Designing an antibody against a Ralstonia prophage protein

A tryptophan, the only one in this Ralstonia prophage protein, lies at one end of a largely helical site that mixes hydrophobic and acidic side chains. The binder is an antibody Fv with chains VH and VL.

Target: MRLVTMEQWDAFSALMEEIHEAMGKMIPIVQGLAVLAANVDPMDPAQESIPINALRAGAEVKKQAEELMERFEVMARICTGEKRKPGESLMEFIERFGAMDEGEIHGAMARNGVRLVGRRK

Starting design: VH: EVQLLESGGGLVQPGGSLRLSCAASGFTFNDYEISWVRQAPGKGLEWVSAITPRTGATYYADSVKGRFTISRDNSKNTLYLQMNSLRAEDTAVYYCVKAYQIFLFPSASVFDSWGRGTTVTVSS VL: QSVLTQPPSVSEAPGQRVTIACSGSSSIIGGSSVSWYQQLPGKAPTLLIYYNDKRPSGVSDRFSGSKSGTSASLAISGLQSEDEADYYCAAWDLSLSVSVFGGGTKVTVL

The predicted pose of the binder on its target:
Amino acid sequence: MRLVTMEQWDAFSALMEEIHEAMGKMIPIVQGLAVLAANVDPMDPAQESIPINALRAGAEVKKQAEELMERFEVMARICTGEKRKPGESLMEFIERFGAMDEGEIHGAMARNGVRLVGRRK
Amino acid sequence: EVQLLESGGGLVQPGGSLRLSCAASGFTFNDYEISWVRQAPGKGLEWVSAITPRTGATYYADSVKGRFTISRDNSKNTLYLQMNSLRAEDTAVYYCVKAYQIFLFPSASVFDSWGRGTTVTVSS
Amino acid sequence: QSVLTQPPSVSEAPGQRVTIACSGSSSIIGGSSVSWYQQLPGKAPTLLIYYNDKRPSGVSDRFSGSKSGTSASLAISGLQSEDEADYYCAAWDLSLSVSVFGGGTKVTVL
């Protein structure tokens, strides 16, 4: 039986909110960069680097979101004992948590030998 | 039993202000996103605003952005909506709504439990 | 931009099946799960379907949901008089960071 503190649980819960916020910001940024790259005048030498610079900026935004999602996988294992299933992508793993109600999450914790301590009510 | 009880509605002139409250019980308030959804007379549902439980991130419909402020007091299990610069089109029943799950992705807008609503009328 | 489109009304005889479409852009339906709400006359809405096709405890299996591409669908089989209500789809628009309801569909039992 592994015990999880309320502080660990709150940090884990906040991480999902951070991922949600990051995904909401990421999509418009990537779309805007794609539009910028698509509207390059190929006859203007000053614009020759715009497509590669747009791709790099998009990749950096995506990398930041992926780092949050990887932290979620670590915290989910610590706080609930849940691991990715064979063939499950990281995004599918995160979405699985969003599909569970509170009872389903606590049921998974119990099956994995994890118990939250210090929770009121 | 989850209960959400809205209050603070009333009649107000255009340009005026109101503050709505929603008293919550029967669930761990601190774990859930809470939202405001409104319905104008004879019209459909319109999402207004939401606030997340841990980071306190706020989200607003374009129709209310800059005029409405959502907040929560986790110590009092209470959600608030401060409504400024009210317009006739803000006339509606305002519902307080609890999210279904405590992990908010990508389904942050699953509205599990609804209050009975409080009526706001903006009229000259 | 109300970007979830529903038919304004549908009707069918008792015992029959009705289907309500909910259409949106790829940033809404394609990128998010869909929920459905039933609003009986004079009542607050109640959750009917979440995560495209899941039913909360206590919701009849006569109600089913599905999603494909940029469209979602609610089906009511074995239509009964107590199913006369307004039905709304909802989803989160990830790109705008807002929740959106469809315009609603009135179901009439003939």

Numbering runs sequentially along each chain, not by an antibody scheme. All structures and effects here are computed, and none has been confirmed by experiment. Each mutant is built from and compared with the current lead, initially the starting design.

1. What does VH F103A + VL L94S do? Result: predicted binding is sharply reduced, with no reliable pose. In the current lead, VH F103 in CDR-H3 nestles among target W9, F12, S13, M16, F97 and I105, while VL L94 meets target I27. Both edits remove hydrophobic bulk, a likely cost, but their shares cannot be separated.

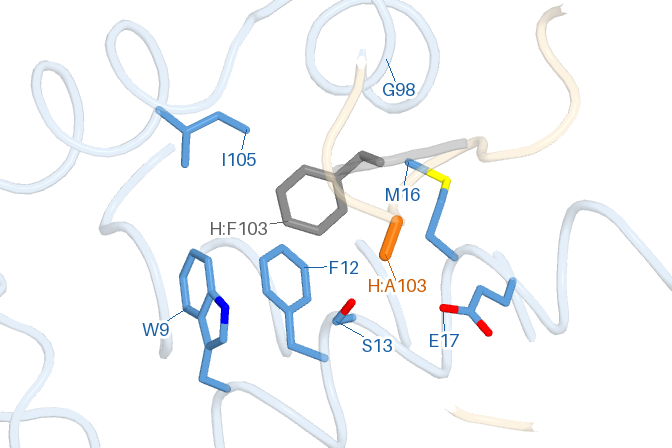
VH F103A overlaid on the earlier pose near target W9, F12 and M16, with the old side chain gray, the new orange and target residues blue. In every panel, a dashed line is a polar contact in that particular model; the text follows the consensus of the predictions, so the two can differ.

2. How does VH D31S + R54A fare? Result: it is expected to hurt greatly. VH D31 forms a salt bridge with target R119, though it lies near the like-charged E102. VH R54 in CDR-H2 pairs with target D10 and lies along S13, A14 and E17. Neither small replacement can form a salt bridge, which may be why the model finds no convincing pose.

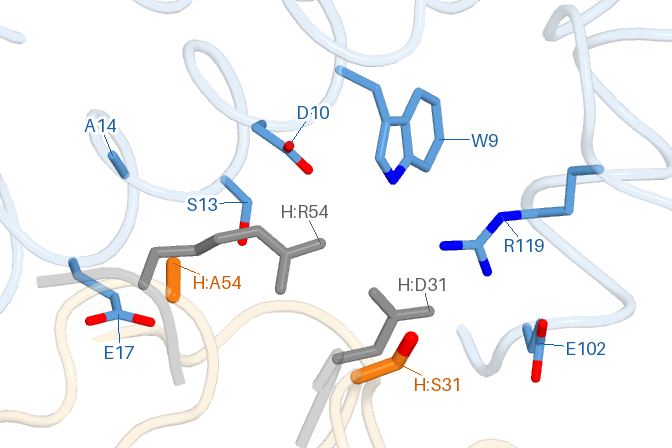
VH R54A + D31S with target D10, E17, E102 and R119.

3. What follows from VH T52I + Y100D? Result: the modelled interface deteriorates badly and the pose becomes uncertain. VH T52 and Y100 hydrogen-bond to target E17 and D101, respectively. Isoleucine lacks the hydroxyl, and aspartate would set one negative charge against another.

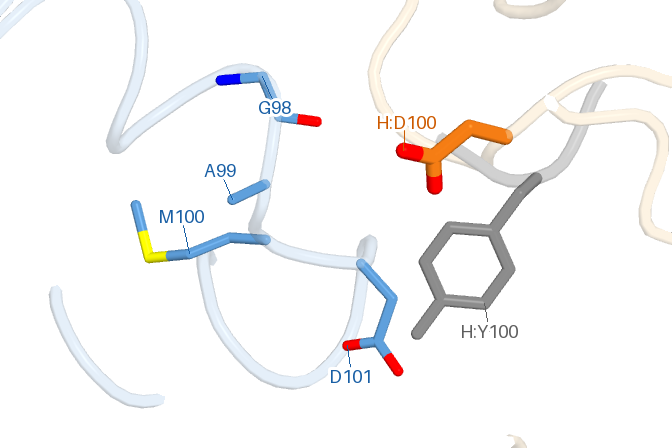
VH Y100D overlaid on the earlier pose near target M100 and D101.

4. How about VH Y32R + P53R? Result: predicted binding falls steeply. VH Y32 hydrogen-bonds to target E102, and VH P53 rests against target E17. Arginine might seem to suit these acids, but no dependable pose emerges, so loop shape or space may matter more than charge here.

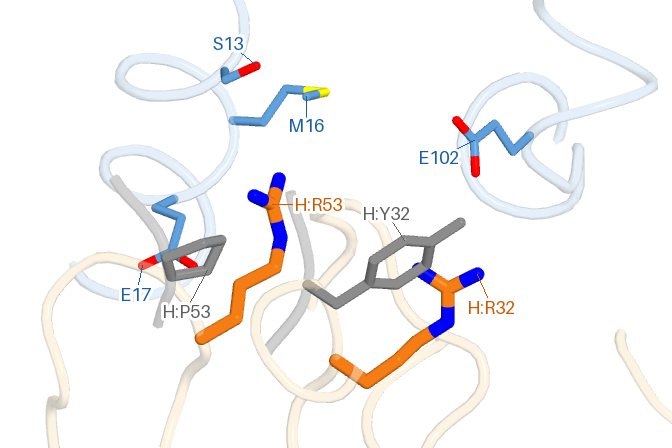
VH P53R + Y32R with target E17 and E102.

5. What is the effect of VH R54F + Q101M? Result: the modelled interface is far poorer, without a trustworthy pose. Phenylalanine cannot keep the salt bridge from VH 54 to target D10. VH Q101 only grazes target G98 and M100, making position 54 the likelier cause.

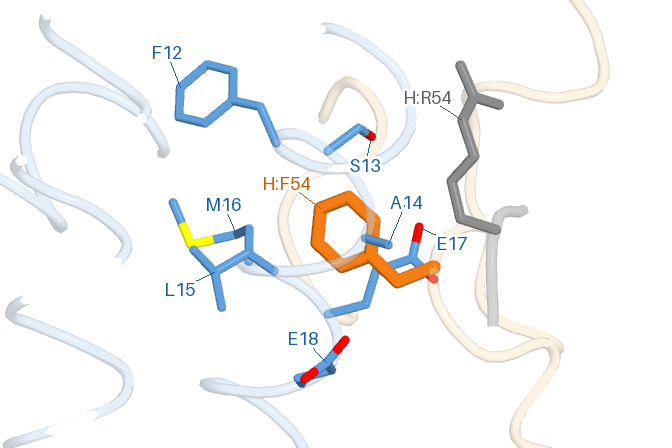
VH R54F overlaid on the earlier pose near target S13, A14 and E17.

6. What happens with VH F105I + VL L94W? Result: predicted binding is improved, and this becomes the current lead. VH I105 keeps target M16, H20 and I94 and adds I19, but gives up M23, M91 and E95; neighbouring VH P106 picks up M23 and M91. In CDR-L3, VL W94 extends from target I27 across H20, M23 and G24. This broader hydrophobic cover may outweigh the loss of VL W92's hydrogen bond to target H20.

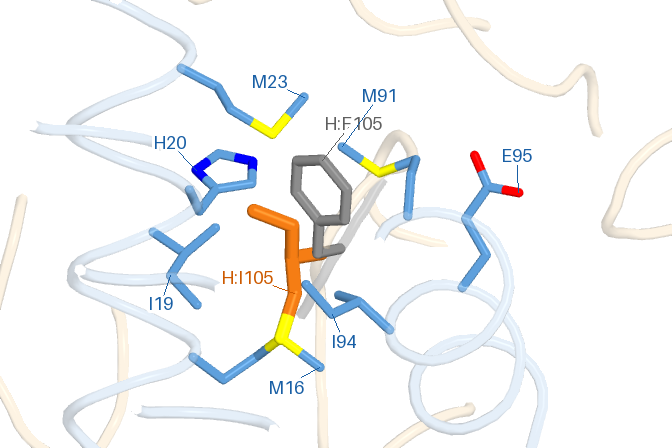
VH F105I with target M16, I19, H20 and I94.

7. Where does VH D31V + Y32T + T52L + R54P lead? Result: it is expected to hurt severely, and no pose is credible. The edits replace side chains that make polar contacts with target R119, E102, E17 and D10, respectively, and proline also constrains the backbone. No single edit can be blamed.

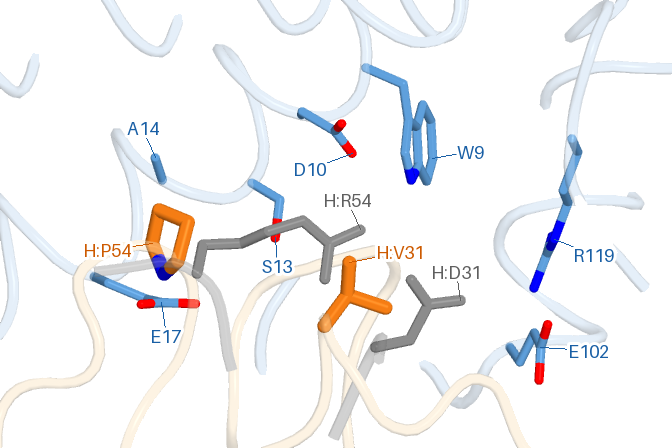
VH R54P + D31V overlaid on the earlier pose near target D10, E17 and R119.

8. How does VH P53I + R54Y compare? Result: predicted binding is greatly reduced, with no settled pose. Isoleucine removes the proline ring beside target E17, and tyrosine offers a hydroxyl but no charge for target D10. Both CDR-H2 shape and the salt bridge may suffer.

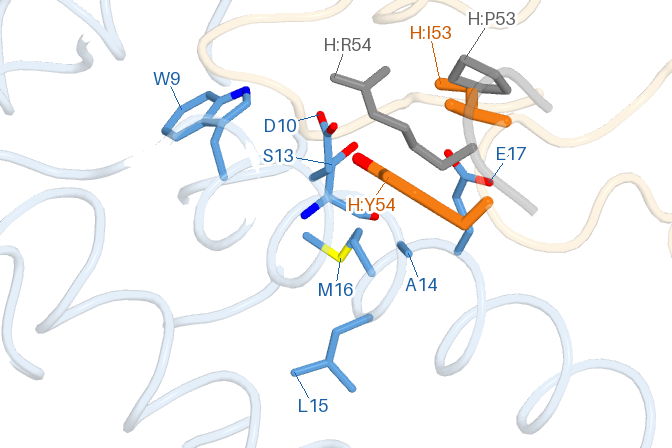
VH R54Y + P53I overlaid on the earlier pose near target D10 and E17.

9. What does VH A57I + Y100R bring? Result: the modelled interface improves, giving a new current lead. VH I57 reaches target E17 as well as E21. VH R100 still lies against target D101, as tyrosine did, and adds salt bridges to D101 and E104. Matching this acidic patch plausibly offsets small losses, including VH T55's hydrogen bond to target E21.

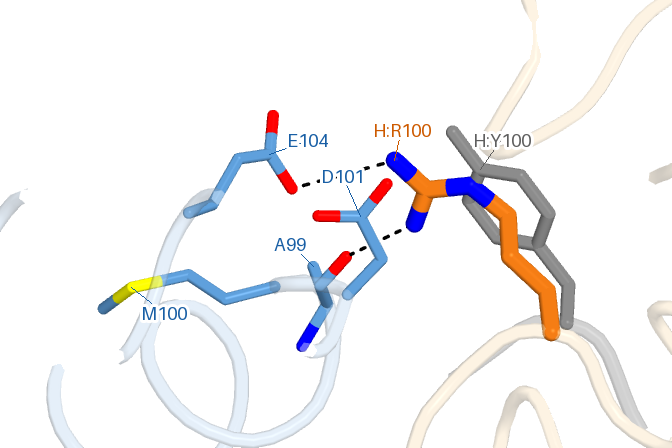
VH Y100R with target D101 and E104.

10. What comes of VH T55S + I105R? Result: predicted binding is reduced. VH S55 keeps the hydrogen bonds to target E17 but, lacking threonine's methyl, loses A14. VH R105 retains target G98 and a backbone hydrogen bond to H20 but leaves M16 and I94, hydrophobic neighbours that probably suit a charge poorly. VH R100 also loses its bridge to target E104.

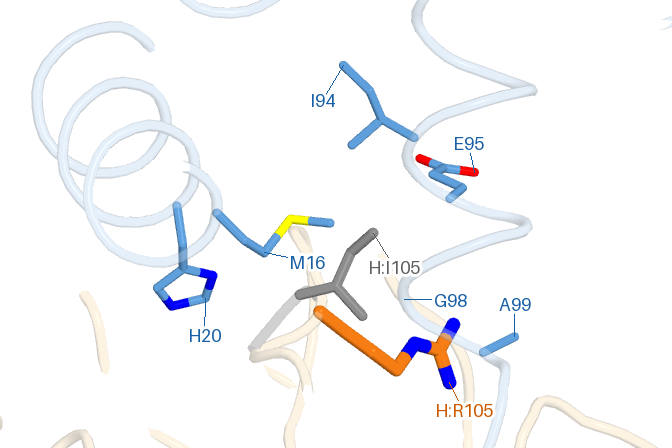
VH I105R with target M16, H20, I94 and G98.

11. How does VL W92T + S95F perform? Result: the modelled interface deteriorates sharply. VL T92 no longer reaches target H20, and VL F95 trades a hydrogen bond to target Q31 for contact with I27. VL W94 gains target M91 but loses H20 and G24. Stripping both tryptophan contacts from H20 may contribute.

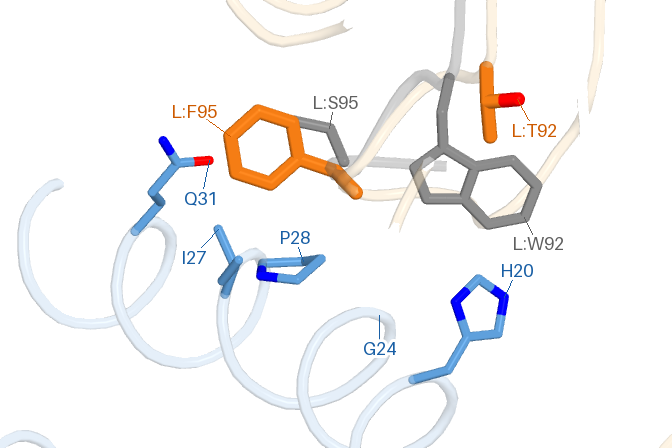
VL S95F + W92T with target H20, I27 and Q31.

12. What about VH Y59S + S107T? Result: it is expected to hurt. In the current lead, VH Y59 leans on target H20 and hydrogen-bonds to it, whereas serine makes no lasting contact. VH 107 merely shifts from brushing target G98 to brushing E95, so the tyrosine is the likelier loss.

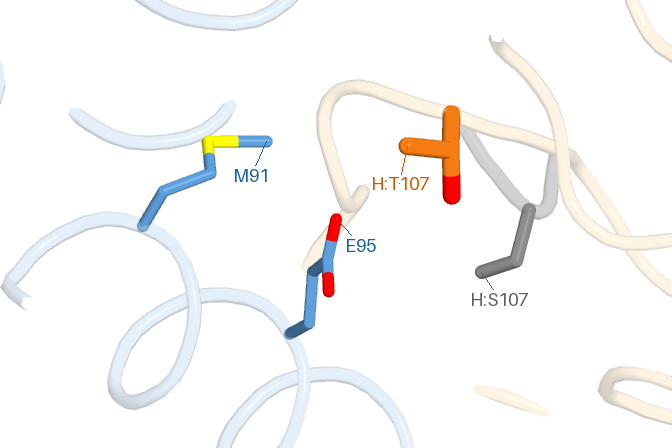
VH S107T near target M91 and E95, with the old binder laid onto the new pose.

13. What changes with VH R100N + VL W94L? Result: predicted binding drops. Neutral VH N100 loses the salt bridges to target D101 and E104. VL L94 keeps target M23, G24 and I27 but not H20. Either loss could matter, and a new hydrogen bond from VH Q101 to the target G98 backbone evidently does not compensate.

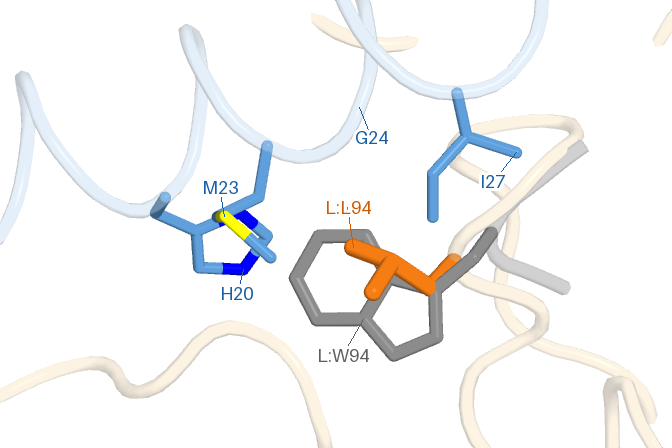
VL W94L with target H20, M23, G24 and I27.

14. What does VH R100S + VL S97P yield? Result: the modelled interface deteriorates. VH S100 loses hold of target D101 and E104. VL P97 sits closer against target G24 than serine did, and VL K54 takes up a salt bridge to target E104, but these seem not to replace the arginine.

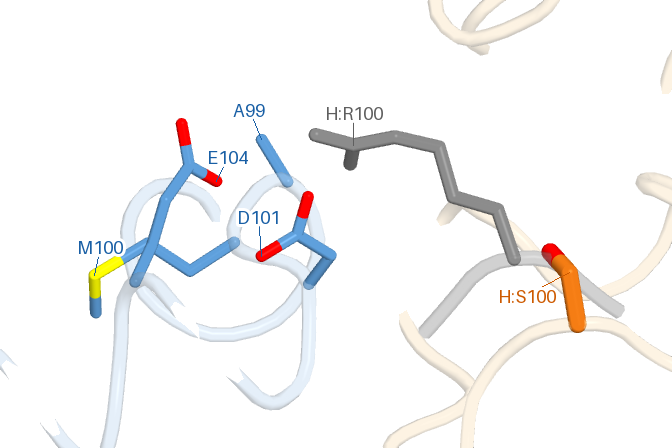
VH R100S with target D101 and E104.

15. How does VH I57N + Q101V turn out? Result: predicted binding is reduced. VH N57 only skims target E17 and E21, which isoleucine lay against. VH V101 makes firmer contact with target M100 than glutamine did, but adjacent VH R100 loses its bridge to target E104. The losses appear to dominate.

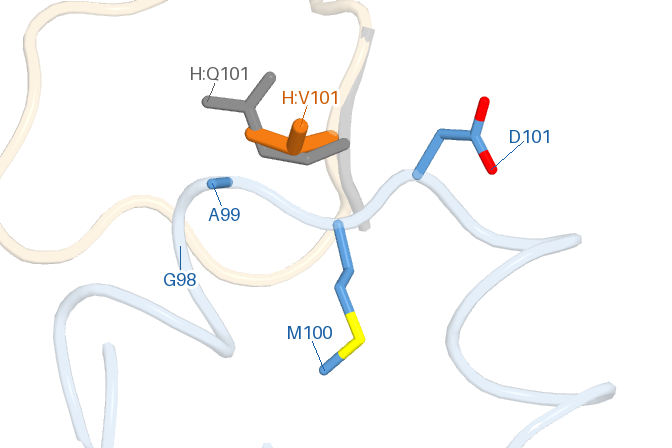
VH Q101V with target G98, M100 and D101.

16. What is the outcome of VH N30D + R54K + L104F + V110S? Result: it is expected to help, and becomes the current lead. VH K54 preserves the salt bridge to target D10 and the contacts along S13, A14 and E17, without arginine's unfavourable approach to target R120. VH F104 stays against target H20 and adds a backbone hydrogen bond to it, although VL W92 loses that contact. VH D30 and S110 have no stable target contacts. No edit can be credited alone.

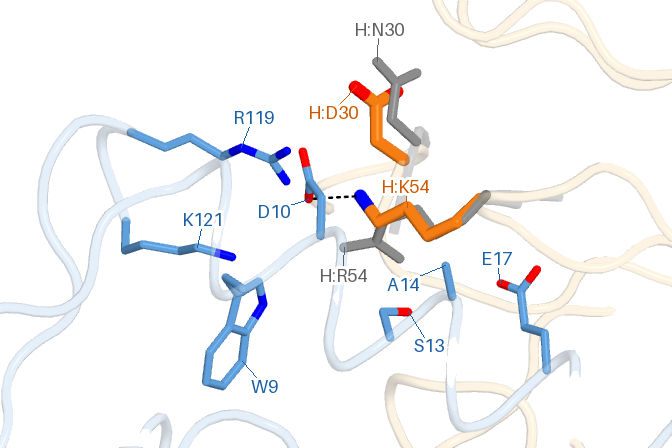
VH R54K + N30D with target D10, S13, A14 and E17.

The best design is mutant 16, which also carries the edits of mutants 6 and 9. Its modelled interface is confident and far better than the starting one.

Final design: VH: EVQLLESGGGLVQPGGSLRLSCAASGFTFDDYEISWVRQAPGKGLEWVSAITPKTGITYYADSVKGRFTISRDNSKNTLYLQMNSLRAEDTAVYYCVKARQIFFIPSASSFDSWGRGTTVTVSS VL: QSVLTQPPSVSEAPGQRVTIACSGSSSIIGGSSVSWYQQLPGKAPTLLIYYNDKRPSGVSDRFSGSKSGTSASLAISGLQSEDEADYYCAAWDWSLSVSVFGGGTKVTVL

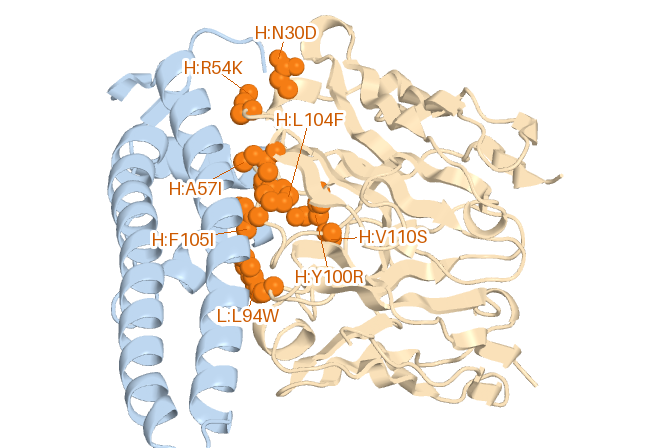
The final complex, with the target pale blue, the binder pale orange and side chains that differ from the start as orange spheres.

What does this target want? Because edits came in groups, preferences at single positions are inferences. The predictions favor positive charge at VH 54 (lysine or arginine) for target D10, and arginine at VH 100 for target D101 and E104. They favor a hydrophobic centre: phenylalanine at VH 103 against target W9, F12 and M16, isoleucine at VH 105 against M16 and I94, and tryptophan at VL 94 across H20, M23 and I27. Around target E17, they favor keeping VH T52, P53 and T55, with isoleucine at VH 57. Target H20 appears to suit aromatic neighbours, including VH F104 and Y59 and VL W92, while VH Y32 and VL S95 supply hydrogen bonds to target E102 and Q31. The predictions argue against uncharged residues at VH 54, acidic or small ones at VH 100, a charge at VH 105, and shrinking the aromatic side chains at VH 103 or around target H20.